# Side-chain swaps in a minibinder against a Rad51-like protein

The target is a DNA recombination and repair protein Rad51-like C-terminal domain-containing protein from Chloroflexota.

Target sequence: MNSLATPTRNQIQLVVAPHAGRDMMLALASRLAPGHVVRVLDGGNQFNAYTVSREIRRHTAALNQAMNNIRLSRGFTCYQMVVLLADTPTIPDRPVLVLDLLSTFYDESVPLAESHRLLENAIVHLRRLSRTAPVMVSARTPSALCPDRLVLLDLLRAASTRVMTAEAPRLQPIPGLI

Starting binder: MPGVQYDYDWLRGISGFSRWSLRSLENFAAYLEEILAASDDRGSEEYRELRALYRTVRRYVRQKREALRRRRR

In silico complex, binder last:
């Protein structure tokens, strides 16, 4: 599962993966940018212009035009992610890609109840955006050090029309070593 | 090669750093560092303002790191 299907309107598609599916999400942005203005909201400091430009060159010679189609904003707190989503206008057929939505919501400096309320607000805006444009969201599972934040991932899953989960390969302990 | 894309007006409006976690401050500082390193016009007022913002964020990073070290004692 190394590439994502192009999202469609009236759906919130979610990828749950190691590193919030960074490479898959950047590849999707690269496939869409030659033909679409793409709104990219980055919640995990994941966007890399050099990576995206290399991938775009595989699809088109018009690199500068395709890169200009990417409309990137970064949020560094969960409050900022909600603001960025709320301020994103509903523009028909302008795909919305949200990279690593939950990383800032997992931040323990924000009380869980507040993160939960803020995520409910973010979901309202994801649904608003999905009515007129394709919406793809990626997320990671929370650190084992903050397991109570799993409720946030569950909330996002329940709000998503289709969820794709990618797991890291399992490593088993060697039998007989105690 | 494309530069680092950013929204200057949005960056200028960011405040409240004393309430940010260390991780959020470090991520923002890293982003500002990328913007500054990729700049083609280091004489501009925009560049000077972003550099001043970077120094401010770095000061909060240092203060937050020190506060966390004291709490670990």
């Amino acid at each position: 599962m190394n590439s994502l299907a192009t999202p469609t309107r009236n759906q919130i598609q979610l990828v749950v993966a190691p590193h919030a599916g960074r490479d898959m999400m950047l590849a999707l942005a690269s496939r869409l940018a030659p033909g679409h203005v793409v709104r990219v909201l980055d919640g995990g400091n994941q966007f890399n212009a050099y990576t995206v430009s290399r991938e775009i060159r595989r699809h088109t010679a018009a690199l500068n035009q395709a890169m200009n189609n990417i409309r990137l904003s970064r949020g560094f707190t969960c409050y900022q992610m909600v603001v960025l989503l709320a301020d994103t206008p509903t523009i028909p057929d302008r795909p919305v890609l949200v990279l690593d939505l939950l990383s800032t919501f997992y931040d323990e400096s924000v009380p869980l109840a507040e993160s939960h309320r803020l995520l409910e607000n973010a979901i309202v805006h994801l649904r608003r955006l999905s009515r007129t444009a394709p919406v793809m969201v990626s997320a990671r599972t929370p650190s084992a050090l903050c397991p109570d934040r799993l409720v946030l991932l569950d909330l996002l899953r329940a709000a998503s029309t289709r969820v794709m989960t990618a797991e890291a390969p399992r490593l088993q302990p060697i039998p007989g070593l105690i | 090669m494309p530069g680092v894309q950013y929204d200057y007006d949005w960056l200028r409006g960011i405040s409240g750093f004393s309430r940010w976690s260390l991780r959020s401050l470090e991520n923002f500082a890293a982003y500002l560092e990328e913007i500054l390193a990729a700049s083609d016009d280091r004489g501009s007022e925009e560049y000077r303002e972003l550099r001043a913002l970077y120094r401010t964020v770095r000061r909060y990073v240092r203060q937050k790191r020190e506060a966390l070290r004291r709490r670990r004692r």

All structures and binding effects here are computed by a model rather than measured.

## W20Y

Q: The binder's Trp20 sits in a loop, against the target's Phe76, Thr77 and Gln80. What happens with a smaller aromatic there?

A: Computed binding goes up, and this mutant becomes the parent, the design that new swaps build on. Tyr20 leaves Phe76, packs against Thr77, Tyr79 and Gln80, and hydrogen bonds to Gln80. A ring with a polar tip may suit this partly polar patch, though the whole pose also shifts.

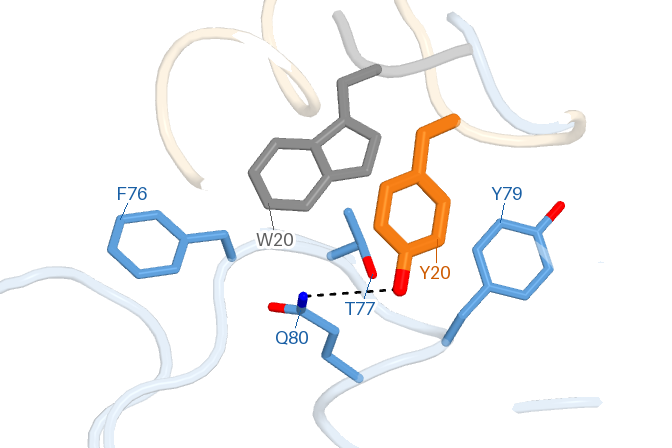
W20Y beside the target's Phe76, Thr77, Tyr79 and Gln80, with the old side chain gray, the new one orange and target residues blue. Dashes in these pictures mark polar contacts in a single prediction; the text goes by what most predictions agree on, which may be fewer bonds.

## F28M, A30Q, R62V

Q: In the binder's second helix, Phe28 lies against the target's Phe76 and Gln80. Neither nearby Ala30 nor third-helix Arg62 has a stable contact. How does swapping all three fare?

A: The mutant scores below the parent. Met28 keeps Phe76 but loses Gln80, Gln30 hydrogen bonds to the target's Asn45, and Val62 stays out of contact. Losing the aromatic ring may hurt, but the swaps aren't separated here.

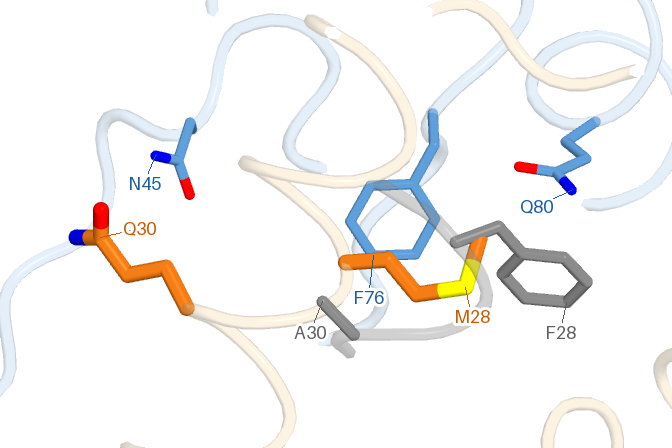
F28M and A30Q with the target's Asn45, Phe76 and Gln80.

## A30Q

Q: The binder's Ala30 makes no lasting contact with the target. Does glutamine there matter on its own?

A: It is computed to be strongly unfavorable. Gln30 finds no stable partner either, so the contacts don't explain the drop.

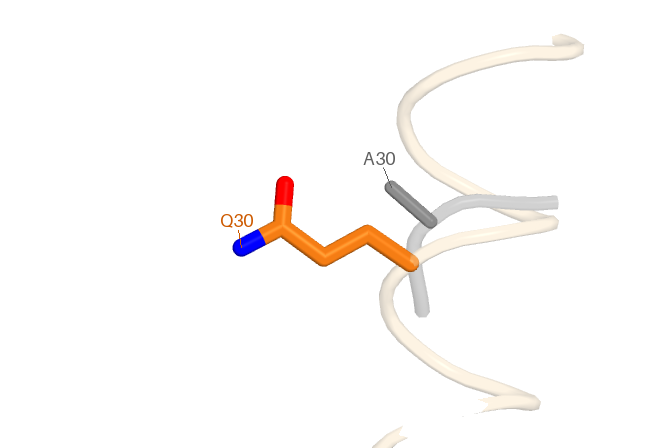
A30Q, with no target residue near enough to draw.

## Y6F, R23W, F28E

Q: The binder's loop residue Tyr6 rests on the target's Leu72. In the second helix, Arg23 grazes the target's Asp107, and Phe28 meets its Phe76 and Gln80. What do these swaps do?

A: The mutant is far less likely to bind, by the model, which cannot place it reliably. A charged glutamate beside the nonpolar ring of Phe76 is a plausible problem, though the other swaps may contribute.

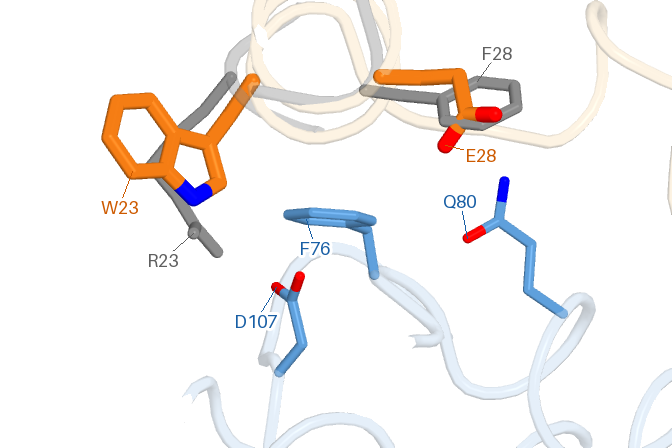
R23W and F28E, overlaid on the parent's pose, with the target's Phe76, Gln80 and Asp107.

## D7N, R19Y, N27S

Q: The binder's loop residue Asp7 forms a salt bridge with the target's Arg39 and uses its backbone to hydrogen bond with Leu72 and Ser73. Arg19, in another loop, leans on the target's Tyr79, and helical Asn27 on its Phe76. How does the model treat these replacements?

A: Computed binding falls sharply, and no dependable pose emerges. Asparagine lacks the charge for a salt bridge and serine offers less packing surface, but either explanation is a guess.

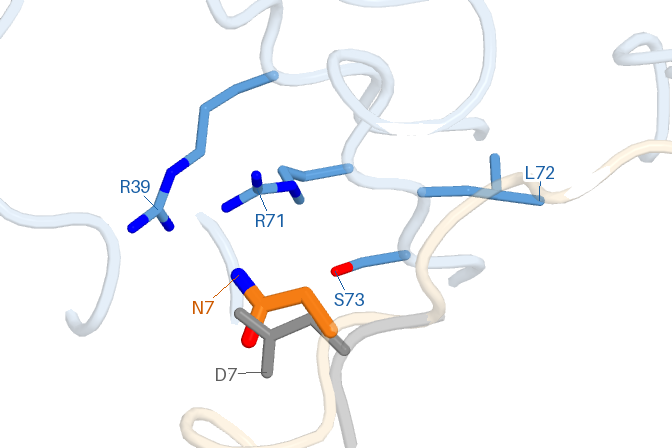
D7N with the target's Arg39, Arg71, Leu72 and Ser73.

## Y6I, N27L, F28M

Q: The binder's Tyr6 contacts the target's Leu72, while Asn27 and Phe28 both meet its Phe76, with Phe28 also reaching Gln80. What if all three become aliphatic?

A: The combination is computed to be unfavorable. Ile6 only brushes Leu72, Leu27 trades Phe76 for packing and a backbone hydrogen bond with the target's Asn45, and Met28 retains only Phe76. Thinner packing at the original sites could account for the decline.

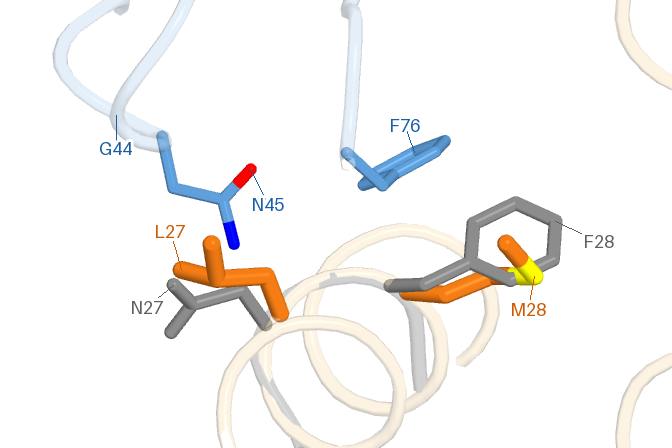
N27L and F28M with the target's Gly44, Asn45 and Phe76, the parent overlaid on the new pose.

## W10H, R19K, A67E

Q: Trp10, in the binder's first helix, spreads across the target's Ser73, Gln80, Val83, Leu84 and Asp87. The binder's Arg19 touches the target's Tyr79, while third-helix Ala67 has no regular partner. Where does this mutant land?

A: It scores far below the parent. His10 hydrogen bonds to the backbone of the target's Arg74, but of the old packing only Leu84 remains. Lys19 and Glu67 make no lasting contacts. The smaller ring at position 10 is a likely contributor.

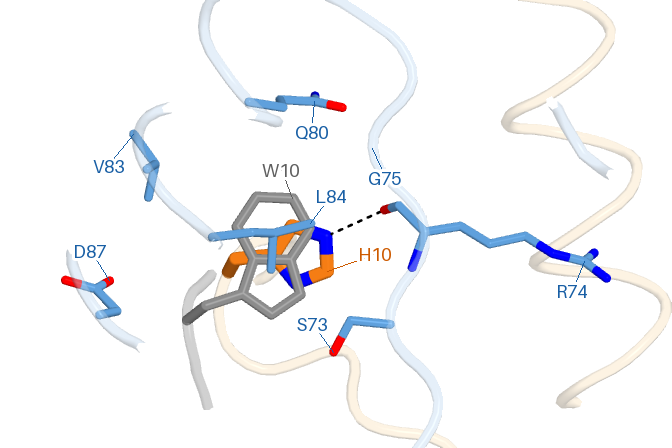
W10H with the target's Ser73, Arg74, Gly75, Gln80, Val83, Leu84 and Asp87.

## W10H

Q: What if histidine replaces the binder's Trp10, with its broad footprint around the target's Gln80, Val83 and Leu84, and nothing else changes?

A: Computed binding drops steeply, so this swap is costly by itself. His10 again touches Leu84 and bonds to the target's Arg74 backbone. That bond apparently cannot replace a large ring covering the nonpolar side chains of this target helix.

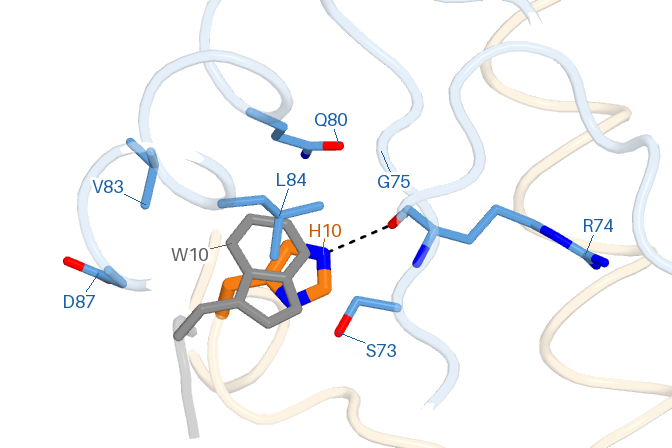
W10H alone, among the target's Ser73, Arg74, Gly75, Gln80, Val83, Leu84 and Asp87.

## G3Q, D9K, S24R

Q: These binder residues make only glancing contacts: loop Gly3 with the target's Met67 and Asn68, helical Asp9 with its Asp87, and helical Ser24 with its Phe76, Thr77 and Asp107. What do longer side chains bring?

A: By the model, the mutant is much less likely to bind. Yet Arg24 forms a salt bridge with Asp107, hydrogen bonds to the Phe76 backbone, and packs against the target's Thr77 and Thr104. Gln3 stays marginal and Lys9 loses touch. These contacts leave the large loss unexplained.

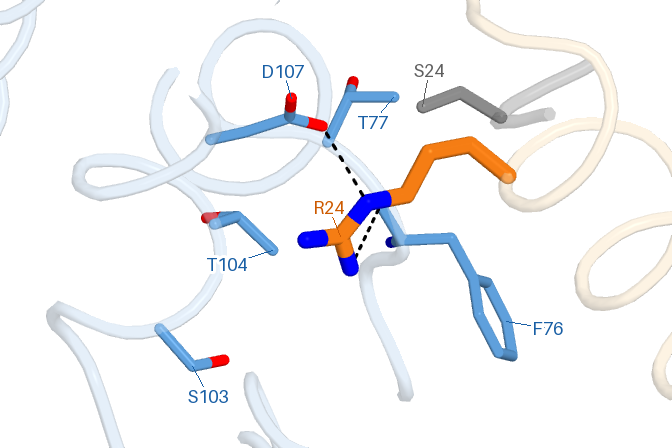
S24R with the target's Phe76, Thr77, Ser103, Thr104 and Asp107.

## M1I, G3T, D7Q

Q: In the binder's opening loop, Met1 skims the target's Tyr50, and Gly3 its Met67 and Asn68. Asp7 engages the target's Arg39, Leu72 and Ser73. How does the loop take these swaps?

A: They are computed to be highly unfavorable. Gln7 keeps just the backbone bond to Leu72, Ile1 loses contact, and Thr3 remains peripheral. Losing aspartate's contacts may matter, as may losing glycine's flexibility.

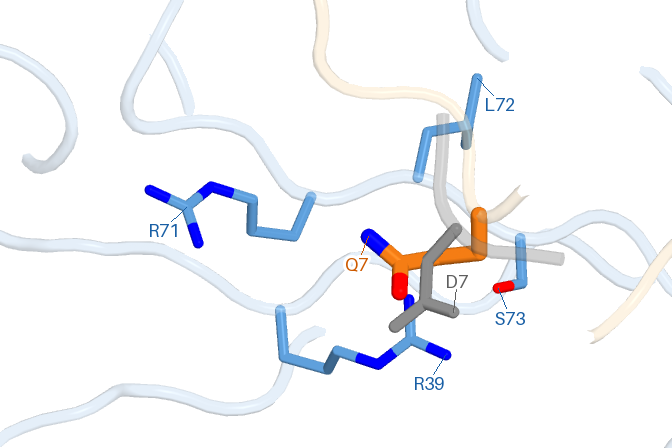
D7Q with the target's Arg39, Arg71, Leu72 and Ser73.

## F28M

Q: The binder's Phe28 packs against the target's Phe76 and Gln80. What does methionine do without accompanying swaps?

A: Computed binding goes down. Met28 touches only Phe76, and the binder's Asp7 lets go of the target's Arg39. A flexible, unbranched chain may be a less snug partner for the Phe76 ring.

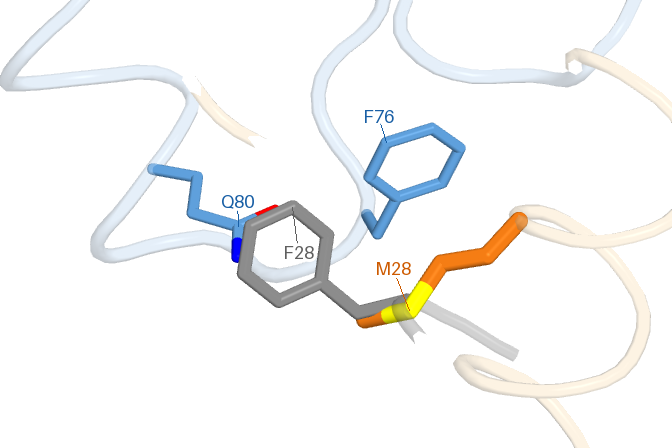
F28M with the target's Phe76 and Gln80.

## M1N, D9E, F28L

Q: The binder's Met1 and Asp9 lightly touch the target's Tyr50 and Asp87, respectively, while Phe28 sits against its Phe76 and Gln80. What comes of this set?

A: The mutant scores above the parent and takes its place. Asn1 and Glu9 have no stable contacts, and Leu28 packs only on Phe76, so contact between position 28 and Gln80 seems dispensable. The binder's Gln5 takes over from Val4 at the target's Phe47 and Ile70. Branched leucine may fit better than methionine, but no single swap can claim the gain.

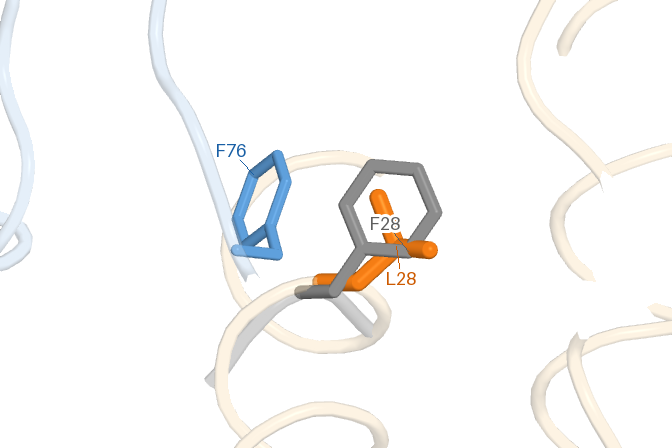
F28L with the target's Phe76, the previous parent overlaid on the new pose.

## D7E, S21Q, Y31I

Q: In this parent, loop residues Asp7 and Ser21 hydrogen bond to the target's Ser73 and Asp107, respectively. The binder's helical Tyr31 lies against the target's Arg74 and Phe76. How do these swaps play out?

A: The result scores well below the parent, and the binder docks differently. Glu7 reaches the target's Ala49 and forms a salt bridge with Arg74. Gln21 settles among the target's Phe76, Thr77, Cys78, Thr104 and Asp107, while Ile31 moves to its Asn45. The original side chains may have supported a better overall fit.

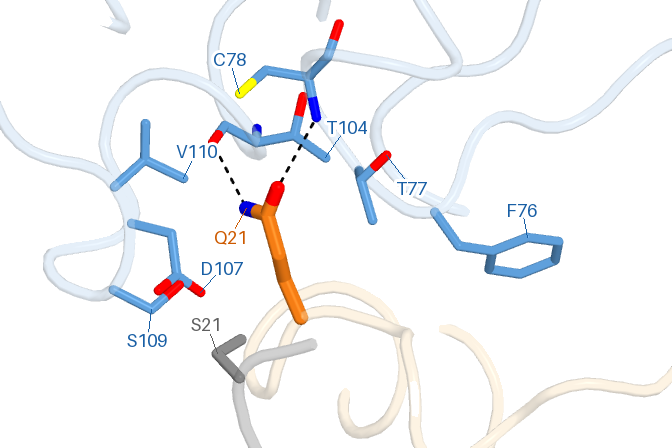
S21Q with the target's Phe76, Thr77, Cys78, Thr104, Asp107, Ser109 and Val110.

## L28M, A30Q, R69A

Q: The binder's Leu28 rests on the target's Phe76, whereas Ala30 and third-helix Arg69 lack consistent contacts. What is the effect of changing them together?

A: The mutant is less likely to bind, by the model. Met28 still meets Phe76, Gln30 hydrogen bonds to the target's Asn45, and Ala69 has no partner. The binder's Gln5 loses the target's Phe47 and Ile70. The result fits methionine's earlier showing without isolating it.

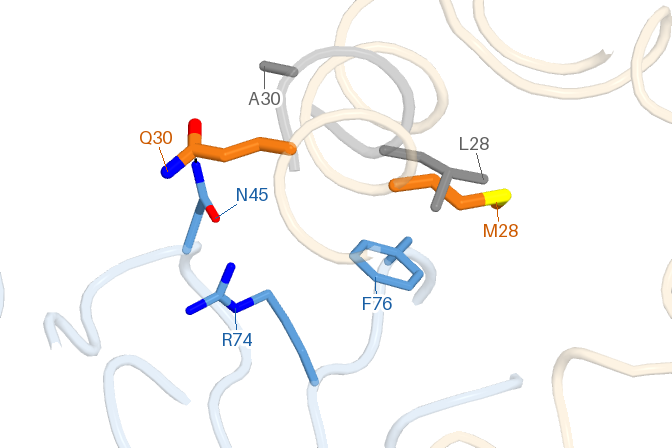
L28M and A30Q with the target's Asn45, Arg74 and Phe76.

## W10H

Q: The binder's Trp10 now hydrogen bonds to the target's Arg74 backbone and covers its Gln80, Val83 and Leu84. How does histidine do in this setting?

A: The swap is computed to be unfavorable, though less severely than before. His10 preserves the hydrogen bond and the packing on Gln80 and Leu84, but loses Val83. Reduced nonpolar coverage again looks like the cost.

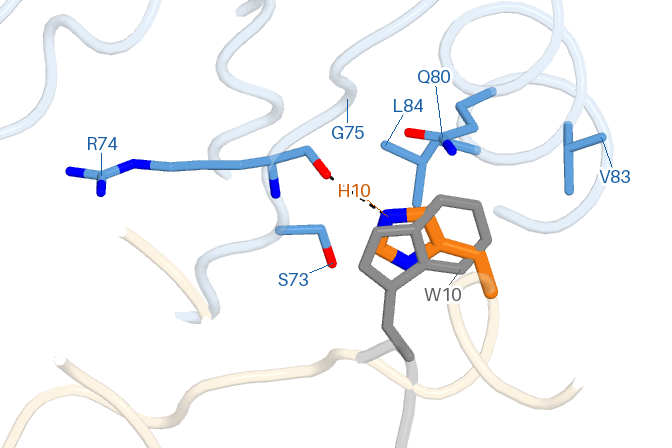
W10H with the target's Ser73, Arg74, Gly75, Gln80, Val83 and Leu84.

## Q5H, L28M, Y31W

Q: The binder's loop residue Gln5 packs against the target's Phe47 and Leu72 and hydrogen bonds to its Ile70 backbone. The binder's Leu28 and Tyr31 share the target's Phe76, with Tyr31 also on Arg74. What follows from these swaps?

A: Computed binding goes down a long way. His5 pairs backbone to backbone with Ile70 and Leu72, but its packing moves to the target's Arg71. Met28 and Trp31 keep their predecessors' partners, while the binder's Trp10 loses the target's Arg74 and Val83. Small misfits may be adding up.

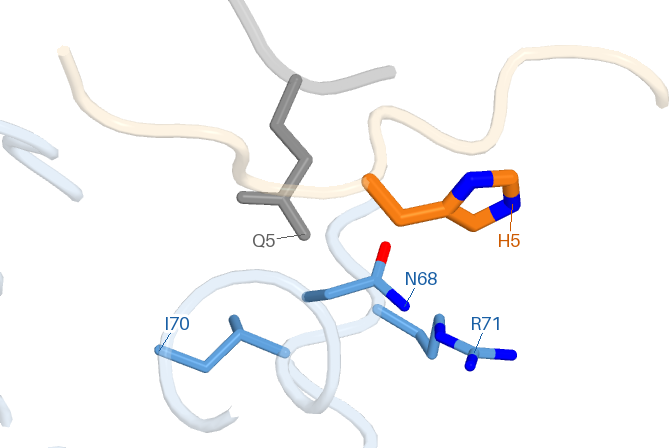
Q5H with the target's Asn68, Ile70 and Arg71, the parent overlaid on the new pose.

## P2K, W10F, Y20V

Q: The binder's loop residue Pro2 brushes the target's Ala49, Tyr50 and Ser53. Trp10 engages the target's Arg74, Gln80, Val83 and Leu84, and Tyr20 its Thr77 and Gln80. How does this trio fare?

A: It scores far below the parent, and the pose shifts. Phe10 keeps only Gln80 and Leu84, Val20 hardly reaches Thr77, and Lys2 grazes the target's Met67. Shrinking both aromatics removes packing and their hydrogen-bonding groups, which probably contributes.

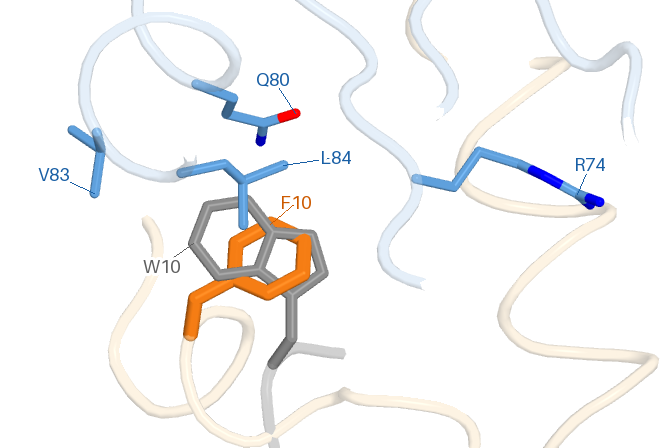
W10F with the target's Arg74, Gln80, Val83 and Leu84.

## A30Q

Q: The binder's Ala30 has no persistent target contact in this parent either. What does glutamine alone do here?

A: Computed binding is essentially unchanged, and the parent stays. Gln30 makes no stable contact. The same swap was very costly in the earlier parent, a difference its contacts don't explain.

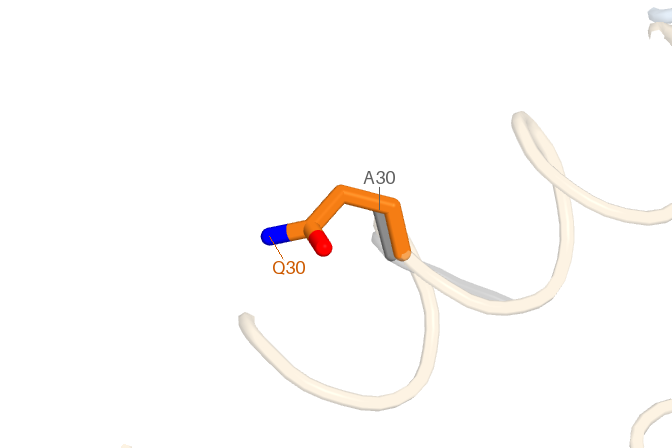
A30Q, with no target residue close enough to show.

## The resulting design

The best design carries W20Y, M1N, D9E and F28L. It scores above the starting binder, and the model is confident in its interface.

Final binder: NPGVQYDYEWLRGISGFSRYSLRSLENLAAYLEEILAASDDRGSEEYRELRALYRTVRRYVRQKREALRRRRR

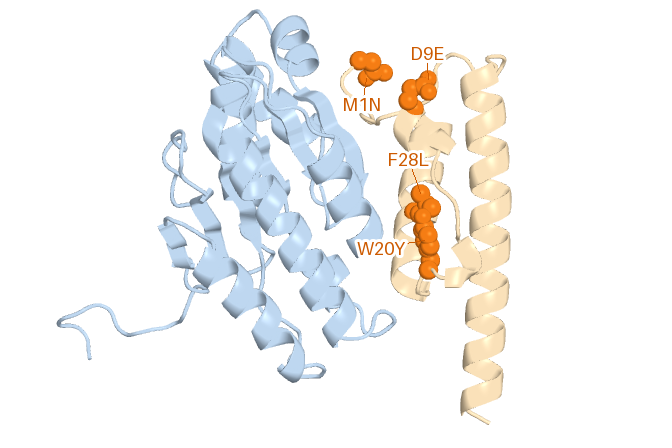
The final complex, with the target pale blue, the binder pale orange and side chains that differ from the start as orange spheres.

## What this target wants from a binder

The predictions favor a large aromatic at binder position 10, covering the target's Gln80, Val83 and Leu84. Tryptophan scores above histidine in both parents tested. At position 20 they favor tyrosine over tryptophan, packing on the target's Thr77 and hydrogen bonding to Gln80.

The target's Phe76 gathers the binder's second helix around it. Asn27, Leu28 and Tyr31 pack against it, and Ser24 bonds to its backbone. Position 28 appears to want leucine or phenylalanine, though leucine arrived alongside other swaps.

Polar binder residues complete the modelled interface: Gln5 at the target's Phe47, Ile70 and Leu72, Asp7 at its Ser73, and Ser21 at its Asp107. These were only swapped in groups, so the case for keeping each is less direct.

The predictions argue against smaller rings at position 10, methionine at 28 and, more tentatively, a charge at 28 or replacing Asp7. They also discourage choosing swaps just to add polar contacts, since mutants with new salt bridges or hydrogen bonds often score below their parents.